The target is a PqqD family peptide chaperone of the HPr-rel-A system, from an unclassified Sphingobium, and this sequence may be just one domain of it. The site spans a set of strands and the neighbouring helices and loops.

Target sequence: MTVPTRYRAAPATDLIVRALDDITLIYHRPSSQTHMVASPVPEILDALRTTPLTAPLPEREGPGVGSERSEPPAHATQTPAQILTTLSTHFDLGDPATARPVIAAHLEEMVALGLIHRA

Starting design, a 93-residue minibinder: GPKLFLTEEERKERGIKFTKPSYSSKGGLLIVFVKKGSKLRKKLEKAIKEMGLDDVILVDDSLYEEYKEAYKELKKKDPKLAAYYTLVYLANQ

This is the structural model for those sequences.
């Protein structure tokens, strides 16, 4: 059985991010460490930070005339495939078969640095 | 949309140096080799000051080859420590 790994950005309060043209500085408060990163790391982090967290509310539609149910399954977490899809809406990733393992490797490196977490 | 993955040639055309994903010796300093007087160095100095960073050392680009040799010599004893002390030593030259 294969369960895809899911990732979540570190809490916004954990990071101070400063973009400098083609490089970005990220200070990670819990470790007191600074990282200098380039694409695709800032873009991956942005993809994870801008995906809305929509908790499924236990909101029941009351009995009434003609009811419509909103089902916004919100996940603060994303799989590599979802991240790749999100990035593709904003960037040219080239060949997806080539991009996917590169992004997966970056995700694991970002976990090791504390910039994102496995869910 | 804009390209996410740049080739080596495209990085050179944009003047991107030290484009590897961030590297900080775990528990240590971030050493950035950047040319003295460059636009990038000035931007880095400003950002480091404004963010209050105390774990970043900017080293003139000319010291890169000395760093490699010092690293090689220390690596024989302790590879992790060799990287850390070599970078700190060169940064304080």
């Amino acid at each position: 059985m294969t369960v895809p790994t899911r990732y979540r950005a570190a809490p916004a309060t954990d990071l101070i991010v400063r973009a400098l043209d083609d490089i970005t500085l990220i200070y990670h408060r819990p470790s007191s460490q600074t990282h200098m990163v380039a694409s695709p790391v800032p873009e991956i982090l942005d993809a994870l930070r801008t995906t809305p967290l929509t908790a499924p509310l236990p909101e029941r539609e009351g009995p009434g005339v003609g009811s419509e149910r909103s089902e916004p399954p919100a996940h603060a977490t994303q799989t590599p495939a979802q991240i790749l899809t999100t990035l593709s809406t904003h960037f040219d990733l080239g060949d997806p078969a080539t991009a996917r393992p590169v992004i997966a490797a970056h995700l694991e490196e970002m976990v090791a640095l504390g910039l994102i977490h496995r869910a | 949309g804009p390209k996410l993955f740049l080739t080596e040639e495209e990085r050179k055309e944009r003047g991107i140096k030290f484009t590897k994903p961030s590297y900080s010796s775990k528990g240590g300093l971030l050493i950035v080799f950047v040319k003295k007087g460059s636009k990038l160095r000035k931007k880095l100095e400003k950002a480091i000051k404004e963010m209050g960073l105390d774990d970043v050392i900017l080293v003139d680009d000319s010291l890169y080859e000395e760093y490699k040799e010092a690293y090689k010599e220390l690596k024989k004893k302790d590879p992790k420590l060799a990287a850390y002390y070599t970078l700190v030593y060169l940064a304080n030259q």

The target's strands present side chains such as Arg18, Leu20, Thr34 and Met36, while Pro40, Phe91 and Leu93 lie in loops beside its helices. Every structure and outcome here is a computed prediction, not an experimental finding. Each variant edits the best binder so far, which we call the working design, and is ranked against it.

## Variant 1

We begin with Phe18→Ile, Leu44→Val and Met51→Ile, and the ranking stays about the same. In the binder's second helix, Ile51 keeps the target's Ile16 and Arg18 and trades Leu25 for Tyr27, while the shorter Val44 only grazes Leu20. Binder Ile18, in a loop, still meets the target's Met36 and adds Ile23. Exchanging one hydrophobic side chain for another seems tolerable here, but we keep the starting design.

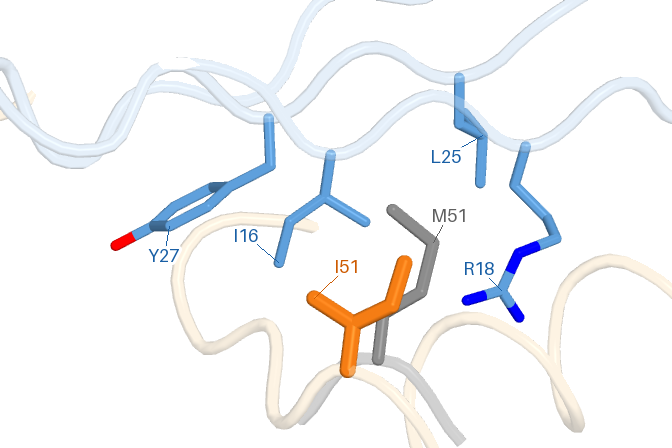
Met51→Ile near the target's Ile16, Arg18, Leu25 and Tyr27, with the old side chain gray, the new one orange and target residues blue. Each close-up shows one of several predicted models, with close polar atoms joined by dashes; only those that persist from model to model count as bonds in the text.

## Variant 2

With Gly28→Gln, Glu50→Gly and Asp55→Ser, the design ranks lower. Glycine removes the salt bridge from the binder's second helix to the target's Arg18. In a binder loop, Asp55 hydrogen-bonds to the target's Thr34, including its backbone, whereas serine only brushes it. Binder Gln28 finds no lasting partner, so the lost polar contacts probably go uncompensated.

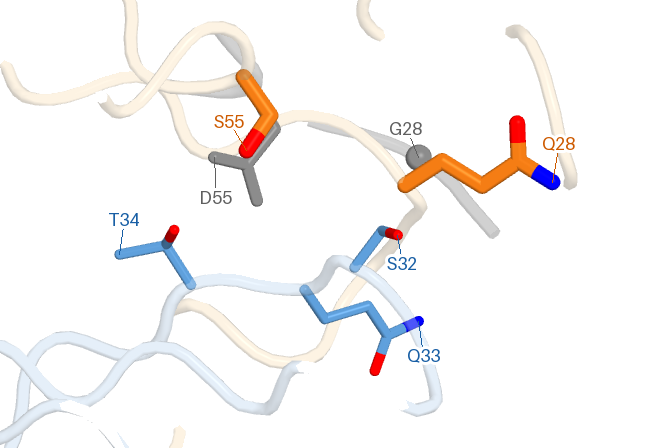
Asp55→Ser and Gly28→Gln beside the target's Ser32, Gln33 and Thr34.

## Variant 3

Ile16→Met, Leu44→His and Asp55→Pro rank far lower. No reliable pose emerges, so we can reason only from the old contacts. Binder His44 would put a polar ring against the target's Leu20 and Leu25, and Pro55 cannot reproduce aspartate's side-chain hydrogen bonding. Either could contribute, as could Met16, in the binder loop by the target's Asp22.

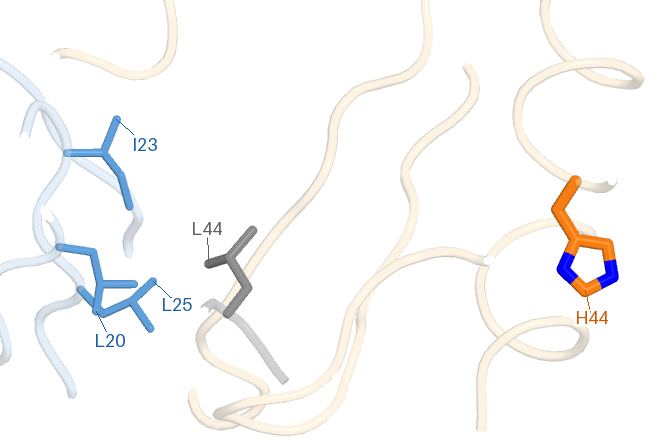
Leu44→His, laid onto the earlier pose, with the target's Leu20, Ile23 and Leu25.

## Variant 4

Next come Ile16→Leu, Lys20→Trp and Lys43→Arg, which leave the ranking essentially unchanged. Binder Leu16 still rests on the target's Asp22, and Arg43 preserves the salt bridge to its Asp21. Binder Trp20 reaches the target's Val37 and Ala38, where lysine had no stable contact. The added packing brings no net gain in this combination, and the working design stays.

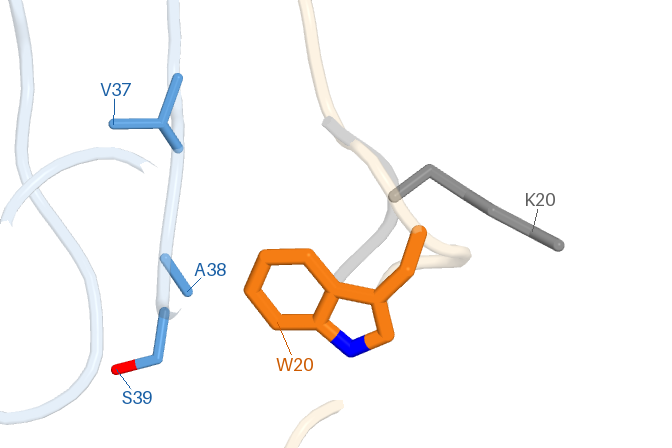
Lys20→Trp near the target's Val37, Ala38 and Ser39.

## Variant 5

Lys20→Glu, Glu50→Asp and Val56→Ala also rank about level. Though shorter, binder Asp50 still forms the salt bridge to the target's Arg18, and position 20 remains unengaged. Ala56, in the binder's third strand, loses the target's Thr34, while binder Ser24 gains a hydrogen bond to His35. These changes may offset each other, and none is kept.

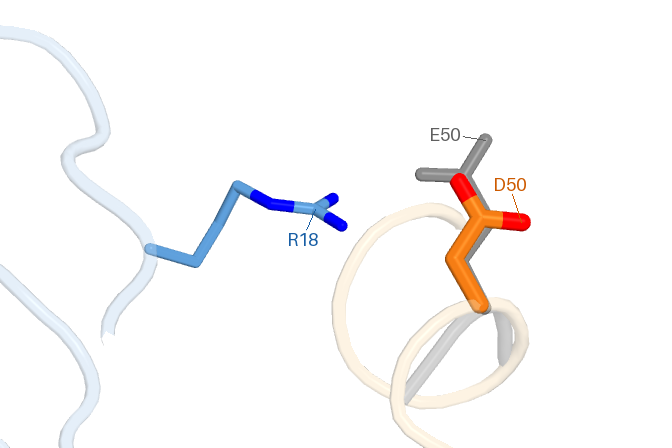
Glu50→Asp facing the target's Arg18.

## Variant 6

The combination of Ile16→Phe, Pro21→Ala and Lys26→Asp ranks higher and becomes the working design. The contacts at these binder loop positions do not explain why. Phe16 only skims the target's Asp22, Ile23 and Ala38, and neither Ala21 nor Asp26 holds a steady contact. Replacing proline frees the backbone, which might help, but we cannot separate the edits.

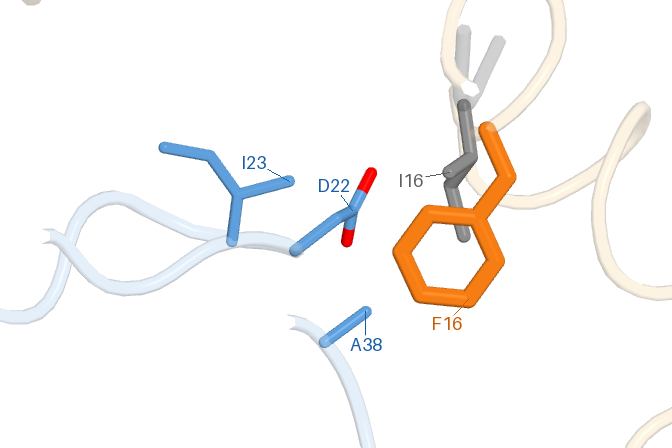
Ile16→Phe near the target's Asp22, Ile23 and Ala38.

## Variant 7

Leu4→Ala, Arg14→Tyr and Ala47→Asp send the design far down the ranking. Leu4, near the binder's N-terminus, lies against the target's Pro40, Glu43, Leu87, Phe91 and Leu93 and makes a backbone hydrogen bond with Asp92. Alanine keeps only Phe91, probably leaving this largely hydrophobic patch underfilled. Binder Tyr14 gains a hydrogen bond to the target's Asp22, and Asp47 trades packing on Leu20 for a salt bridge to Arg18, but these do not rescue the variant.

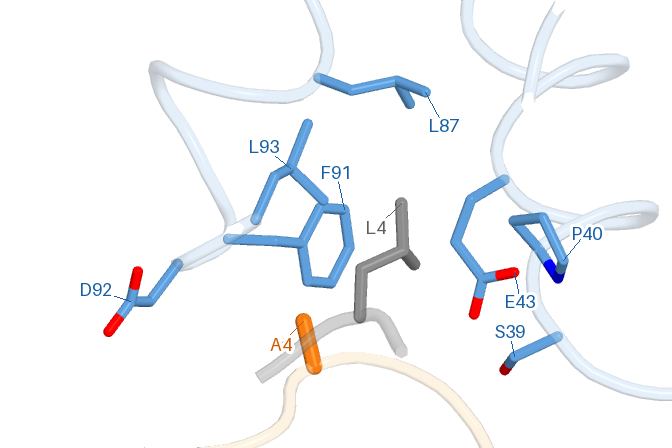
Leu4→Ala among the target's Pro40, Glu43, Leu87, Phe91, Asp92 and Leu93.

## Variant 8

After Tyr23→Leu, Ala47→Val and Asp55→Asn, the design ranks lower. In the binder's first strand, Leu23 gives up tyrosine's packing on the target's Met36. Binder Asn55 hydrogen-bonds to the backbone of the target's Ser32 instead of Thr34, so even a similar shape fails to reproduce aspartate's role. These losses may outweigh Val47's added contact with the target's Arg18.

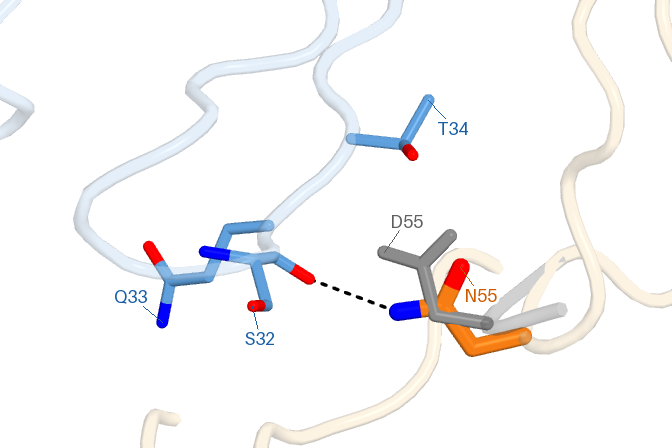
Asp55→Asn beside the target's Ser32, Gln33 and Thr34.

## Variant 9

Phe16→His, Glu50→Lys and Met51→Arg likewise rank lower. The pose shifts, with both new positive side chains pairing with the target's Asp21. Gone are the binder's salt bridge to the target's Arg18 and methionine's packing on Ile16, Arg18 and Leu25. Although binder His16 settles against the target's Ile23 and Ala38, the new charges appear to draw the second helix from its former position.

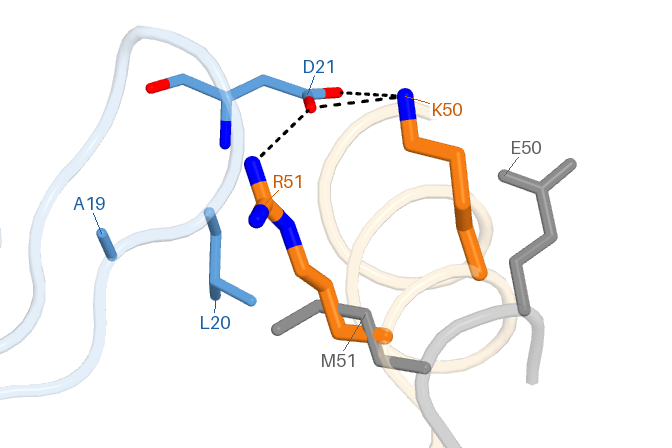
Met51→Arg and Glu50→Lys, with the old binder laid onto the new pose, near the target's Ala19, Leu20 and Asp21.

## Variant 10

For Pro2→Met, Leu4→Asn and Leu53→Gln, the result is a lower rank. Binder Met2 still touches the target's Phe91 but loses the backbone hydrogen bond with Asp92. Asn4 leaves leucine's patch and merely grazes the target's Ser39, consistent with a polar amide suiting that surface poorly. Gln53, in a binder loop, keeps the target's Tyr27 but lets go of Thr34.

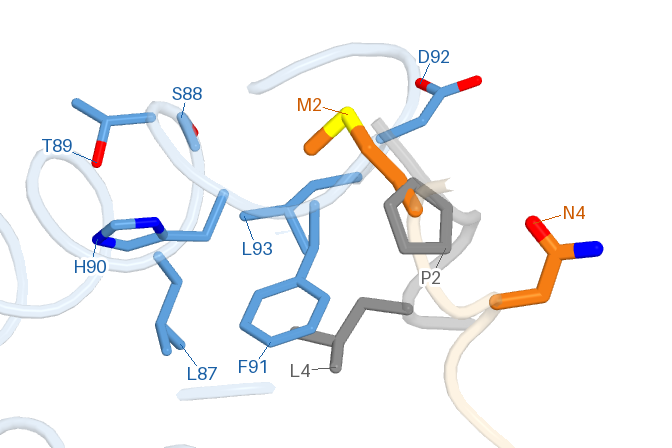
Leu4→Asn and Pro2→Met along the target's stretch from Leu87 to Leu93.

## Variant 11

Phe16→Leu, Val32→Pro and Leu40→Glu rank far below the working design. Binder Leu16 rests on the target's Asp22, and Pro32 still meets Met36. However, proline removes a backbone NH from the binder's second strand and may distort it; nearby binder Leu30 loses the target's Thr34 and His35. Binder Glu40 also gives up leucine's hydrophobic contact with the target's Ile23, another plausible cost.

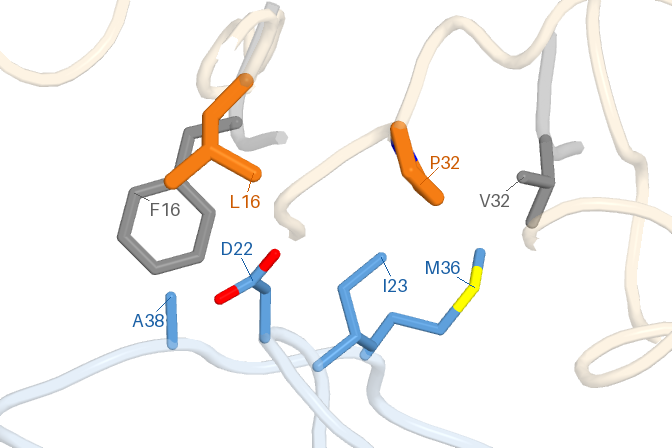
Phe16→Leu and Val32→Pro with the target's Asp22, Ile23, Met36 and Ala38.

## Variant 12

Now take Ala47→Met, Glu50→Asp and Met51→Gln, which rank far lower. The pose moves, and the bulkier binder Met47 spreads over the target's Leu20, Asp21 and Ile23. Binder Gln51 loses methionine's packing, and Asp50 no longer reaches the target's Arg18. Since Asp50 was tolerated in variant 5, the bulk at 47 and the polarity at 51 are likelier causes.

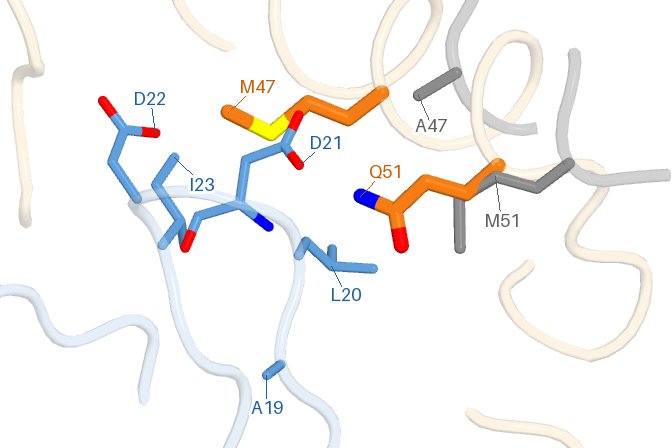
Met51→Gln and Ala47→Met, with the old binder laid onto the new pose, beside the target's Ala19 to Ile23.

## Variant 13

A steep drop in rank follows Gly1→Lys, Arg14→Pro and Asp55→Val. In a shifted pose, binder Lys1 gains a hydrogen bond to the backbone of the target's Ser88 and lies along Thr89, His90 and Phe91. Binder Val55, however, cannot replace aspartate's hydrogen bonds to the target's Thr34. Pro14 loses a faint contact with the target's Asp22 and may disturb the binder's first helix.

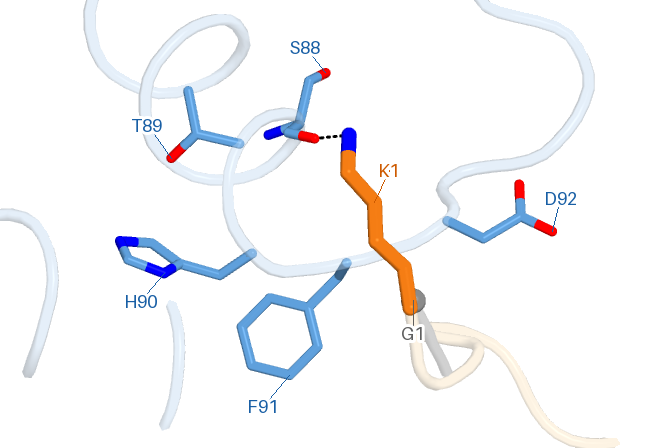
Gly1→Lys beside the target's Ser88 to Asp92.

## Variant 14

Leu4→Ser, Glu50→Lys and Asp55→Lys rank far lower too. The binder shifts, its small polar Ser4 only brushes the target's Phe91, and its Pro2 loses Phe91 and Asp92. Binder Lys50 brings a like charge to the target's Arg18, and Lys55 has no steady partner. Contacts disappear in separate regions at once, which probably explains the size of the drop.

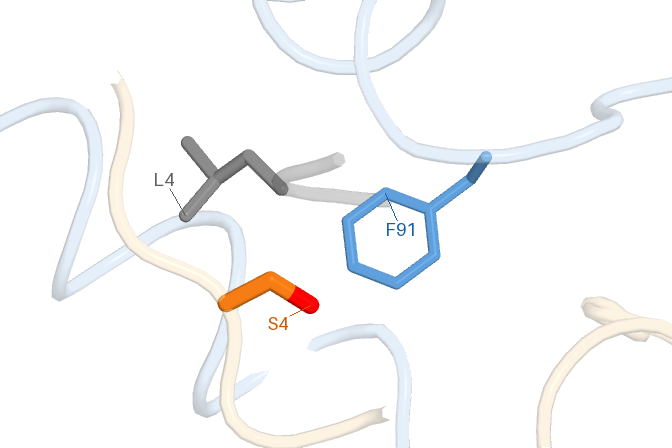
Leu4→Ser, with the old binder laid onto the new pose, near the target's Phe91.

## Variant 15

With Leu40→Arg, Lys43→Ile and Ala47→Gln, the design ranks far lower, and no dependable pose is found. All three lie in the binder's second helix, where the original residues meet the target's Ile23, Asp21 and Leu20, respectively. The edits put charged or polar groups opposite hydrophobic ones and remove a salt-bridging lysine, so mismatched chemistry is a reasonable guess.

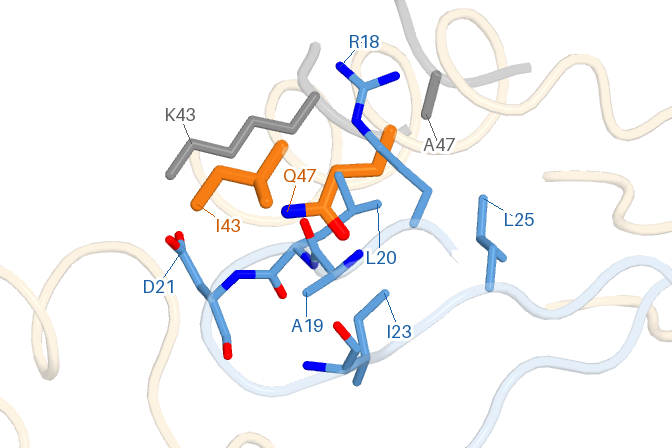
Ala47→Gln and Lys43→Ile, laid onto the earlier pose, near the target's Arg18, Leu20, Asp21 and Ile23.

## Variant 16

Lys3→Phe, Glu50→Asp and Asp55→Glu give a lower rank. Binder Phe3 finds the target's Val37, but the pose shifts, pulling binder Pro2 off the target's Phe91 and Asp92, and Leu4 off Pro40. Binder Asp50 only grazes the target's Arg18, and Glu55 loses Thr34 despite keeping its charge. The new aromatic contact seems a poor trade for these.

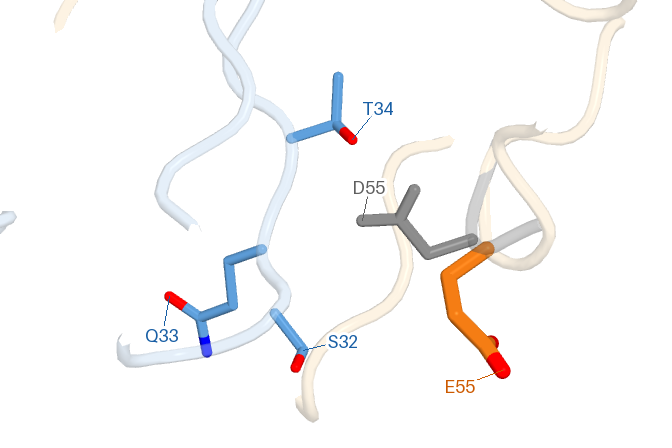
Asp55→Glu near the target's Ser32, Gln33 and Thr34.

## Variant 17

Arg14→Lys, Phe16→Val and Asp55→Glu rank lower as well. Binder positions 14 and 16 have only faint contacts to lose, around the target's Asp22. The clearest change is again binder Glu55, which brushes the target's Ser32 without bonding to Thr34. That suggests the length of the side chain matters here, beyond its charge.

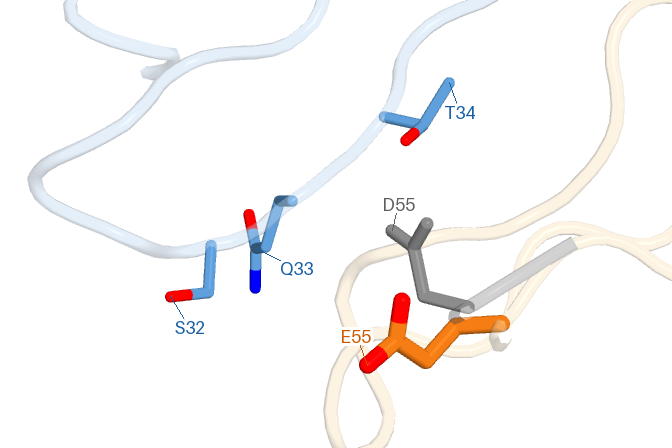
Asp55→Glu beside the target's Ser32, Gln33 and Thr34.

## Variant 18

Phe16→Ile, Asp26→Lys and Tyr84→Lys rank higher, and we carry them forward. The first two restore starting residues, which only graze the target's Asp22 and Gln33. Position 84, in the binder's fourth helix, has no steady target contact before or after.

The gains lie elsewhere. Binder Ala21 and Tyr23 form backbone hydrogen bonds with the target's Ala38 and Met36, and binder Ser22 hydrogen-bonds to Glu109, although some packing by binder Leu30, Lys43 and Leu44 is lost. The edits may indirectly help the binder's first strand pair with the target, but the contacts do not show how.

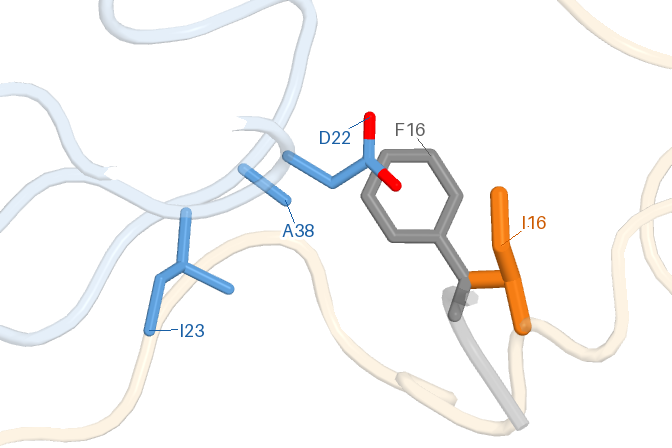
Phe16→Ile near the target's Asp22, Ile23 and Ala38.

## The final design

Variant 18 is the best overall, ranking far higher than the start, with a confidently predicted interface. Its only net edits are Pro21→Ala and Tyr84→Lys, neither tested alone. Alanine offers a backbone NH that proline lacks, which may assist the strand pairing.

Final sequence: GPKLFLTEEERKERGIKFTKASYSSKGGLLIVFVKKGSKLRKKLEKAIKEMGLDDVILVDDSLYEEYKEAYKELKKKDPKLAAKYTLVYLANQ

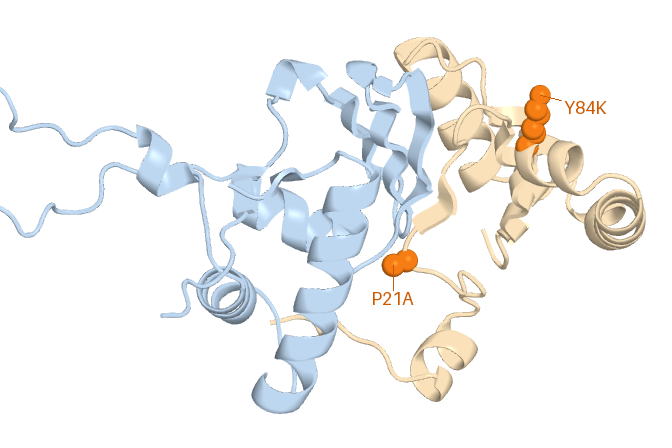
The final complex, with the target pale blue, the binder pale orange and side chains that differ from the start as orange spheres.

So what does this target want? Because the edits came in groups, each preference is an inference. The predictions favor a hydrophobic anchor near the binder's N-terminus: Leu4 against the target's Pro40, Leu87, Phe91 and Leu93, with Phe5 reaching Val102 and Ile103, and the backbones of Pro2 and Leu4 bonding to Asp92. They also favor backbone pairing of binder residues 21 to 25 with the target's Thr34, Met36 and Ala38. At binder position 55, aspartate supplies hydrogen bonds to the target's Thr34, and every variant replacing it ranks lower.

Along the binder's second helix, the favored pattern is hydrophobic side chains at 40, 44 and 51, a small alanine at 47 against the target's Leu20, and a positive charge at 43 for its Asp21. An acid at binder position 50 suits the target's Arg18, though that bridge is not among the final design's contacts.

The predictions argue against small or polar residues at binder position 4, larger ones at 47, polar or charged ones on that helix's hydrophobic face, and proline within the binder's helices and strands. Above all, they favor preserving the existing contacts, because new ones gained in a shifted pose never make up for what is lost in these variants.